# Reading the interface between a minibinder and archaemetzincin

The target is archaemetzincin from Candidatus Kryptonia, or possibly one domain of it. Its site combines loops bearing arginine and asparagine with helices that present hydrophobic side chains among charged ones.

Target sequence: MVINYPPSLKMSKINICVVKVGKVEDFVILSLQSGLKVNFGWEVKLIGEFEIPSQSYNRIRRQFHSTTILHHIKSQFKTDDCFIVLGITSVDLYVEGLNFVFGEAKPSDKVCIISIHRLRPEFYNDKPDMKIFERRILTEAIHEIGHLFNLRHCLNPNCVMFFSNSIIDTDRKGFLFCSKCQSKLGILK

Starting binder, 91 residues: MSPGEREAWARRERREVRRNMRIIQNHIRIIQAALREVQRAIRATLRAGPGGEEYRAALRWYRRSYRYAQAALRGDRQLLRDLREELRALS

Here is the predicted structure of the unmutated complex.
């Protein structure tokens, strides 16, 4: 699959630093590295890992508070060489007011996080499927990175910036920016 | 902890559980709407009639989406049941 983004989206100085929050398989990092480089020319570097902060766990929800984890990412790593930082976790995330989230971004800190928990076909009692899993990972990673480039949610359900209420939305939207969002990225860069 | 402090704590916990139940109930409605949309898409595809690979690919995609939504719904319903038990335990 070949994506024809404008040259302004393929900036050679974009360094994305990745941290593992809890245990995450190495192939997830490799898949992101490959997908982001092939589609955007962005370099991805694994810079570390840390244990999920126990304070983020909510016993009632049986989930982890993503905002708490984001604050820990910011405090744990010196990121002078990082344009942005992406946390990746295998645990289920929530924010106030929502049943769950696939991820969260804090643009002011240039930090975001995604969870692969609900991206796994196995979460939905389906057979393992590496292609759908990797596509979902790339989709949600690019969605959160888009927020760090100051994009808001898009109303186009075929744009990566569309807000996913469920995995169906993620699978429908894919990882491509619509033309409007592409234009906004070119202007901001 | 004093009896007054324990009662205040229990009231806060019950409020939090009820709040989370409402959030999950709202998400259940969202998933149910998504299921209806996918069902309509399946019926529309079948009415359009068979056409080679494009038709079969569309049906596979919609049927997979339906299965994923059903699994998500089952998960939300189980969590809602768990929270009802938690609420009873706090009474």
């Amino acid at each position: 699959m070949v994506i024809n983004y404008p040259p302004s989206l393929k900036m050679s100085k974009i360094n994305i630093c990745v941290v593992k929050v809890g245990k995450v398989e190495d192939f997830v990092i490799l898949s992101l590295q490959s997908g982001l480089k092939v589609n955007f020319g962005w370099e991805v570097k694994l810079i570390g890992e840390f244990e999920i902060p126990s304070q983020s766990y909510n016993r009632i929800r049986r989930q982890f508070h993503s905002t708490t984890i984001l604050h820990h990412i910011k405090s744990q790593f010196k990121t002078d060489d990082c344009f942005i930082v992406l946390g990746i976790t295998s645990v289920d995330l929530y924010v106030e007011g929502l049943n769950f989230v696939f991820g969260e971004a804090k643009p002011s800190d240039k930090v975001c996080i995604i969870s692969i928990h609900r991206l796994r076909p196995e979460f939905y009692n389906d057979k393992p499927d590496m292609k759908i899993f990797e596509r979902r990972i790339l989709t949600e990673a690019i969605h959160e990175i888009g927020h760090l480039f100051n994009l808001r949610h898009c109303l186009n359900p075929n744009c990566v910036m569309f807000f996913s209420n469920s995995i169906i939305d993620t699978d429908r939207k894919g990882f491509l920016f619509c033309s409007k969002c592409q234009s906004k990225l070119g202007i901001l860069k | 902890m004093s009896p007054g402090e324990r009662e205040a704590w229990a009231r806060r916990e019950r409020r939090e559980v009820r709040r989370n139940m409402r959030i999950i109930q709202n998400h259940i409605r969202i998933i149910q709407a998504a299921l209806r949309e996918v069902q309509r898409a399946i019926r529309a595809t079948l009415r359009a009639g068979p056409g080679g690979e494009e038709y079969r690919a569309a049906l596979r995609w919609y049927r997979r989406s339906y299965r994923y939504a059903q699994a998500a719904l089952r998960g939300d319903r189980q969590l809602l049941r768990d929270l009802r038990e938690e609420l009873r335990a706090l009474s």

Binder helix 1 lies along the target loops around I60, N99 and N165, while helix 2 reaches target Y124, I168 and R172. All structures and outcomes here are computed rather than measured, so read each effect on binding as a prediction.

## 1. N20->E/D82->Y

With N20->E/D82->Y, the modelled interface deteriorates sharply from the start. On helix 1, N20 hydrogen-bonds to target R61, and on helix 2, D82 forms a salt bridge with target R62. Glutamate might seem a good partner for arginine, but this variant cannot be placed reliably, and neither replacement can be blamed alone.

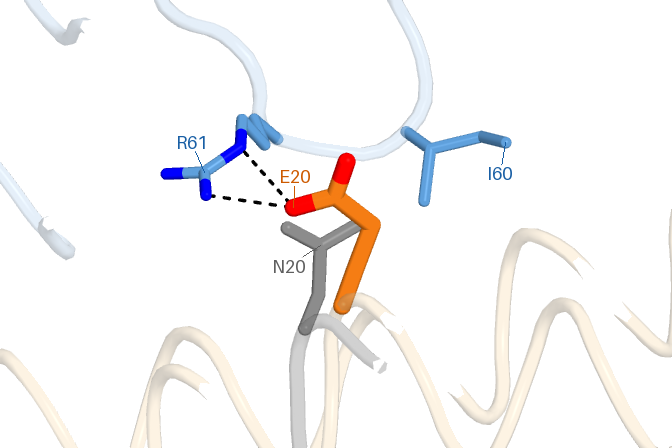
N20->E beside target I60 and R61, with the old side chain gray, the new one orange and target residues blue. The close-ups each come from a single predicted structure, whose polar contacts are dashed; the discussion ignores those that don't recur across predictions.

## 2. Y68->E/E86->P

On helix 2, Y68->E/E86->P is predicted to be severely damaging. Binder Y68 lies against target Y124, I132, R136 and I167 and hydrogen-bonds to D126, while binder E86 pairs with target R59. No dependable pose emerges. Glutamate probably cannot fill the ring's space, and proline may also distort the helix.

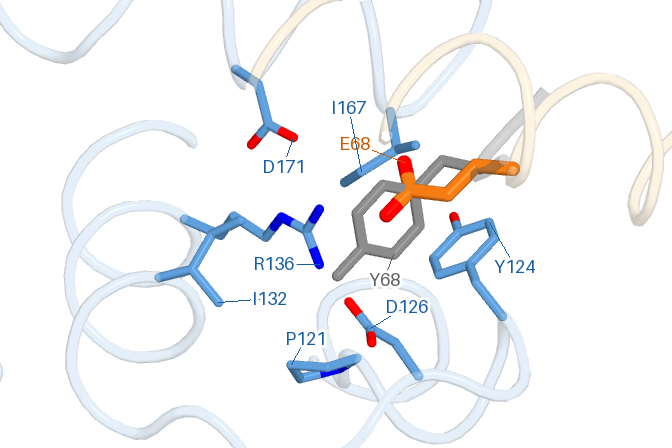
Y68->E laid onto the earlier pose, among target Y124, D126, I132 and R136.

## 3. N20->Y/H27->Q

Predicted affinity increases greatly with N20->Y/H27->Q on helix 1, and this becomes the working design. Y20 rests against target R61 without the former hydrogen bond. Q27 keeps the bond to the target N165 backbone and still touches N99, but gives up the N99 hydrogen bond and the F100 contact. Binder I24 now meets target N99, while binder D76, D82 and E86 lose polar contacts. A broad ring against arginine is a plausible source of the gain, though the two replacements are not separated.

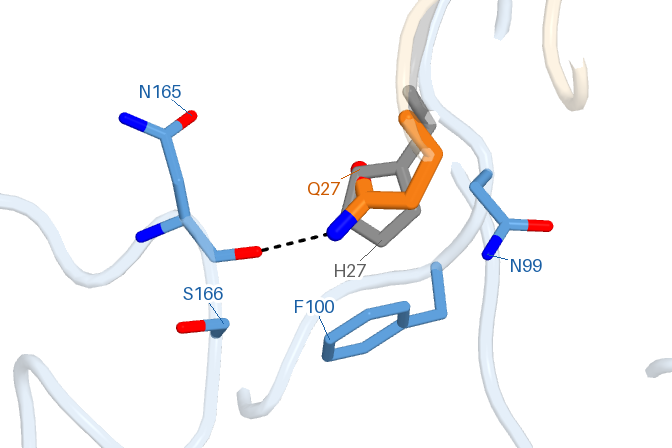
H27->Q beside target N99, F100 and N165.

## 4. Y20->Q/W61->D

Y20->Q/W61->D is predicted to be strongly deleterious. Each helix loses an aromatic contact, Y20 with target R61 and W61 with target D171 and R172. The variant's placement is uncertain, but lost packing and an aspartate near target D171 could both contribute.

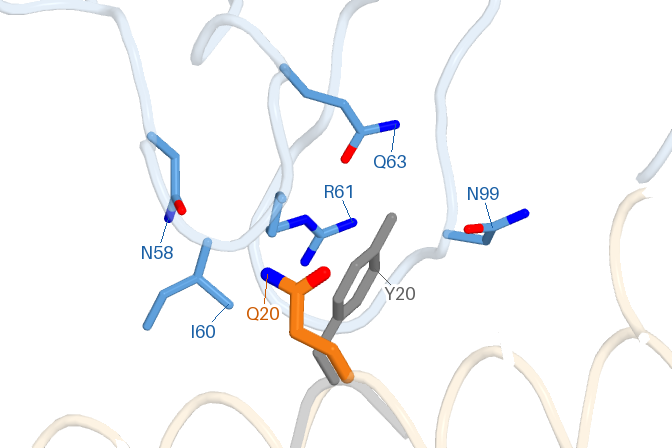
Y20->Q laid onto the earlier pose, near target I60, R61 and Q63.

## 5. I23->Q/I30->N

A large decrease in predicted affinity follows I23->Q/I30->N. In the working design, these helix 1 isoleucines cover target G97 to N99 and target N165, respectively. Amides may pay a desolvation cost there without finding hydrogen-bond partners, although there is no trustworthy pose to check this against.

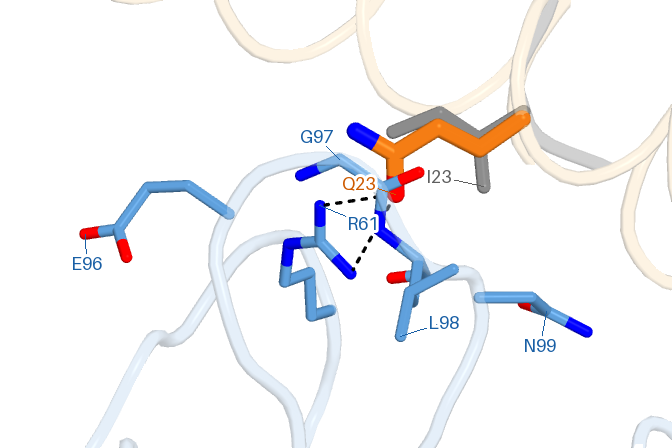
I23->Q beside target G97, L98 and N99.

## 6. Y20->D/I24->V

The modelled interface deteriorates badly with Y20->D/I24->V. The ring against target R61 is removed, the side chain touching target N99 is shortened, and the binder finds no convincing position. As in design 1, a pair that includes an acid at binder position 20 fares poorly, suggesting that opposite charge alone is insufficient beside that arginine.

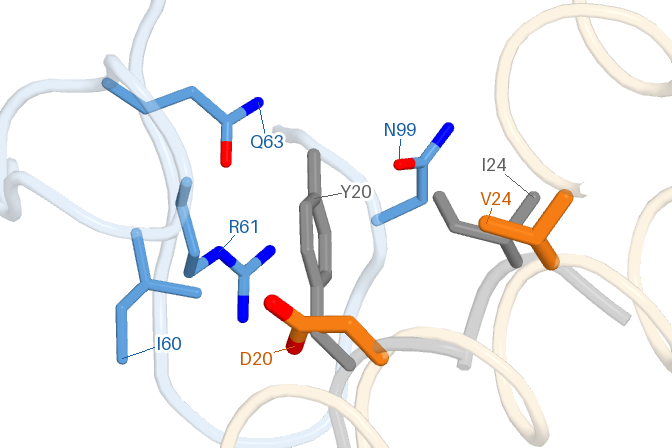
Y20->D/I24->V laid onto the earlier pose, near target R61 and N99.

## 7. Q27->I/S65->Y

Q27->I/S65->Y is predicted to be highly damaging. I27 still touches target N99, but its side chain cannot hydrogen-bond to the N165 backbone. On helix 2, Y65 presses against target I168, which serine only grazes. Binder I24 and I30 lose their contacts, and binder R64 leaves target I132, pairing with D171 but approaching the like charge of R136. The bulky tyrosine may be shifting how the helices sit.

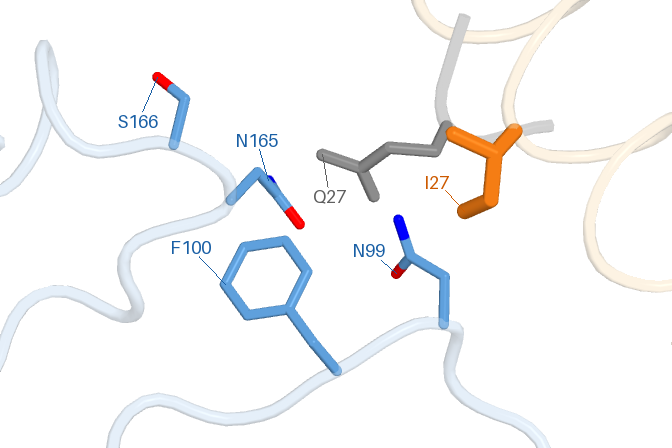
Q27->I near target N99, F100 and N165.

## 8. Y20->A/E37->F

With Y20->A/E37->F, predicted affinity decreases. A20 scarcely reaches target I60 and R61, whereas F37, farther along helix 1, makes fuller contact with target R172 than glutamate does. Binder R64, D82 and E86 regain salt bridges. These additions apparently fail to make up for the missing tyrosine ring.

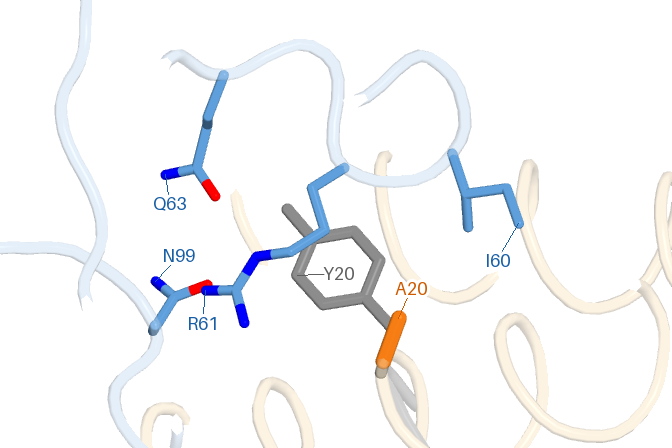
Y20->A beside target I60 and R61.

## 9. W61->Q/A71->I

The helix 2 pair W61->Q/A71->I makes the modelled interface deteriorate greatly. Q61 only brushes target D171 and R172, where tryptophan lies snugly. I71, despite its size, engages target Y124 less than alanine does. Binder Y68, A69 and A72 each lose a contact too, although S65 gains one with target I168. Either the lost ring or crowding at position 71 could unseat this helix.

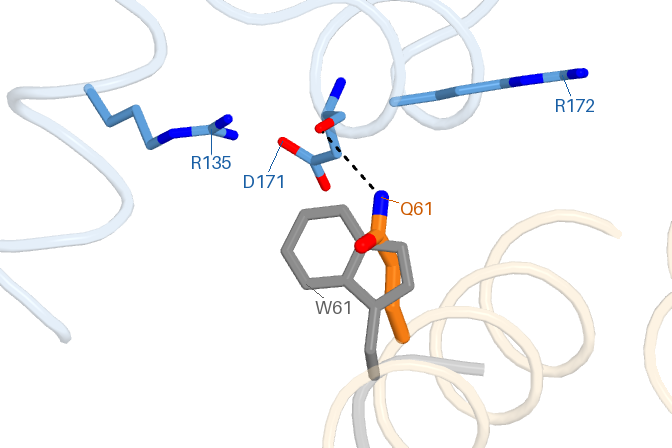
W61->Q near target R135, D171 and R172.

## 10. E13->I/I23->S

On helix 1, E13->I/I23->S is predicted to be neutral and is not carried forward. I13 keeps contact with target I60 but loses the R59 salt bridge. S23 still meets target L98 and N99, though not G97. Neither that salt bridge nor a large hydrophobic residue at position 23 seems essential, so design 5 may reflect glutamine's length or the change at position 30.

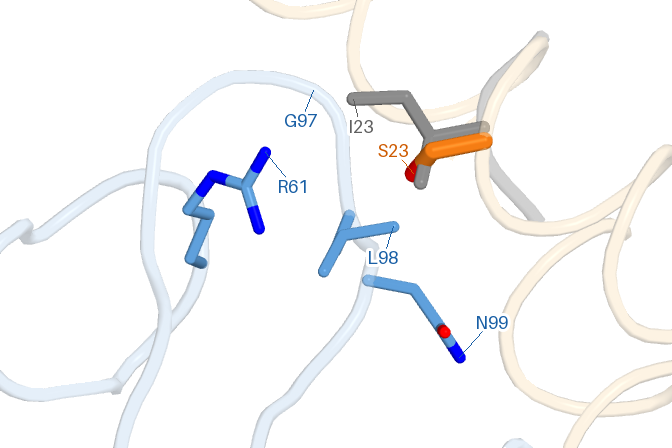
I23->S beside target G97, L98 and N99.

## 11. Y20->Q/Y68->E

Predicted affinity decreases steeply with Y20->Q/Y68->E. One tyrosine is taken from target R61, the other from the patch around target P121, Y124 and D126, and the binding mode is unresolved. Both replacements also appear in earlier unfavorable pairs, which is consistent with both rings mattering without isolating either.

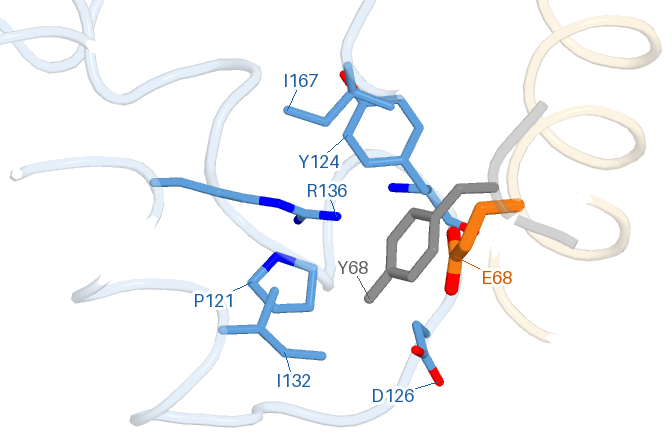
Y68->E laid onto the earlier pose, among target P121, Y124, D126 and R136.

## 12. R64->V/A72->I

The helix 2 replacements R64->V/A72->I are predicted to be deleterious. Arginine leans on target I132, whereas the shorter V64 finds no consistent partner. I72 retains alanine's contact with target Y124. Binder Y68 gains a hydrogen bond to target R136, but Q27 loses target N99 and N165, and A69 loses target I168. Changes on both helices suggest that the binder shifts.

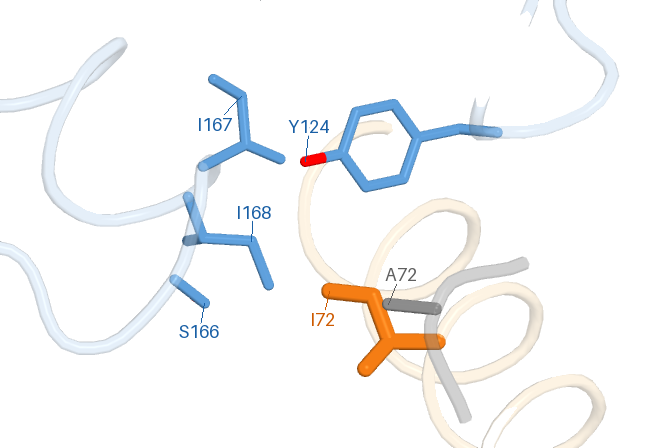
A72->I near target Y124, I167 and I168.

## 13. Y20->W/Y68->R

With Y20->W/Y68->R, the modelled interface deteriorates severely. No reliable pose shows whether tryptophan can take tyrosine's place on target R61. Arginine at binder position 68 could in principle pair with target D126, but it sacrifices the ring and brings positive charge near target R136, a plausible liability.

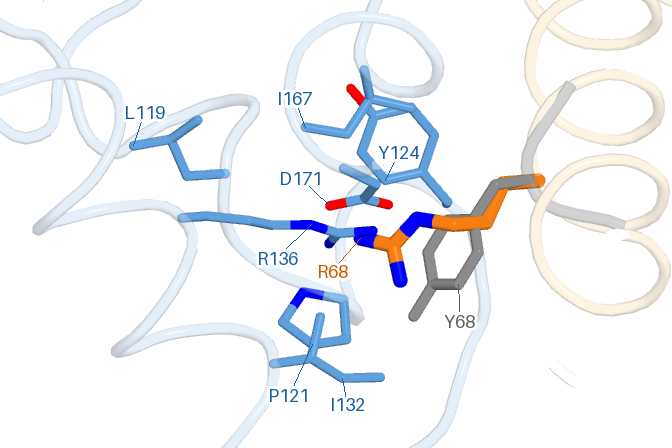
Y68->R laid onto the earlier pose, among target P121, Y124, R136 and I167.

## 14. W61->F/A69->G

W61->F/A69->G on helix 2 is predicted to be advantageous and gives the new working design. F61 preserves the packing against target D171 and R172, so a smaller ring appears sufficient. G69 largely relinquishes target I168, which binder A34 now contacts, and binder D76 recovers its hydrogen bond to target N99. Less bulk may let the helices settle more comfortably, though the credit belongs to the pair.

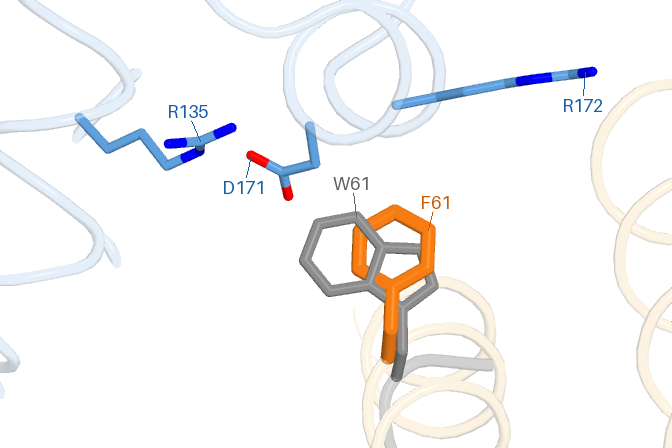
W61->F beside target D171 and R172.

## 15. Q27->A/A71->G

Predicted affinity is essentially unchanged by Q27->A/A71->G, and the working design stays. A27 touches target N99 without the N165 backbone bond, and G71 only skims target Y124. Binder V38 replaces A34 against target I168, while binder I24 and D76 lose target N99. The backbone bond looks dispensable, which points suspicion in design 7 toward Y65 or the branched shape of I27.

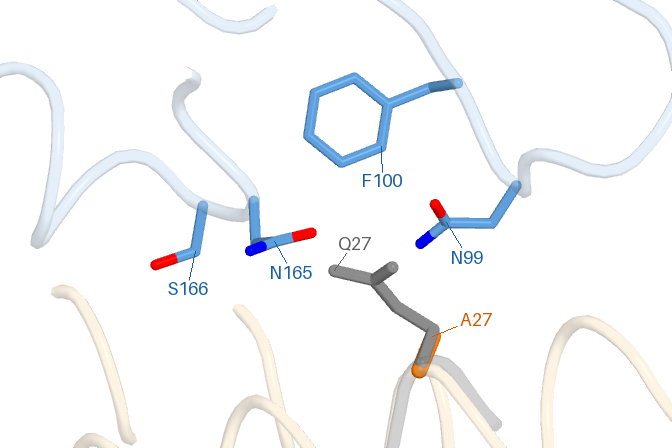
Q27->A near target N99, F100 and N165.

## 16. I23->V/Q27->Y

I23->V/Q27->Y is predicted to be tolerated, with no clear gain, and is not adopted. V23 keeps isoleucine's contacts with target G97, L98 and N99. Y27 stays on target N99 and trades the N165 bond for packing against F100, while binder I24 and A34 lose their contacts. This stretch of helix 1 seems to accept quite different side chains.

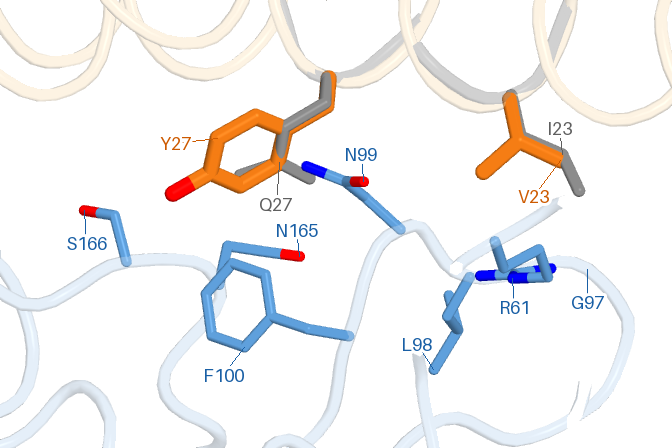
I23->V/Q27->Y beside target G97, L98, N99, F100 and N165.

## What this target wants from a binder

Design 14 ranks best overall, carrying N20->Y/H27->Q/W61->F/A69->G. Its interface is modelled with confidence and is predicted to be far better than the starting one.

Final binder: MSPGEREAWARRERREVRRYMRIIQNQIRIIQAALREVQRAIRATLRAGPGGEEYRAALRFYRRSYRYGQAALRGDRQLLRDLREELRALS

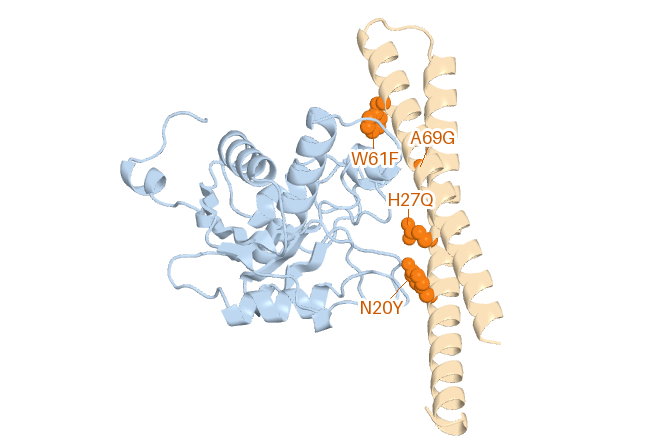
The final complex, with the target pale blue, the binder pale orange and side chains that differ from the start as orange spheres.

The predictions favor three aromatic anchors on the binder: tyrosine at 20 against target R61, phenylalanine at 61 (tryptophan also serves) against target D171 and R172, and tyrosine at 68 among target P121, Y124 and R136, hydrogen-bonded to D126. Because replacements come in pairs, these assignments remain inferences.

Around the anchors, the models favor keeping binder I24, I30 and R64, with small residues at 65, 69, 71 and 72, facing target I168 and Y124. Binder position 23 accepts isoleucine, valine or serine, and 27 accepts glutamine, alanine or tyrosine. Salt bridges to target R59 and R62 appear optional. The predictions argue against exchanging the anchor rings for charged, amide or very small side chains, and against adding bulk where helix 2 lies close to the target.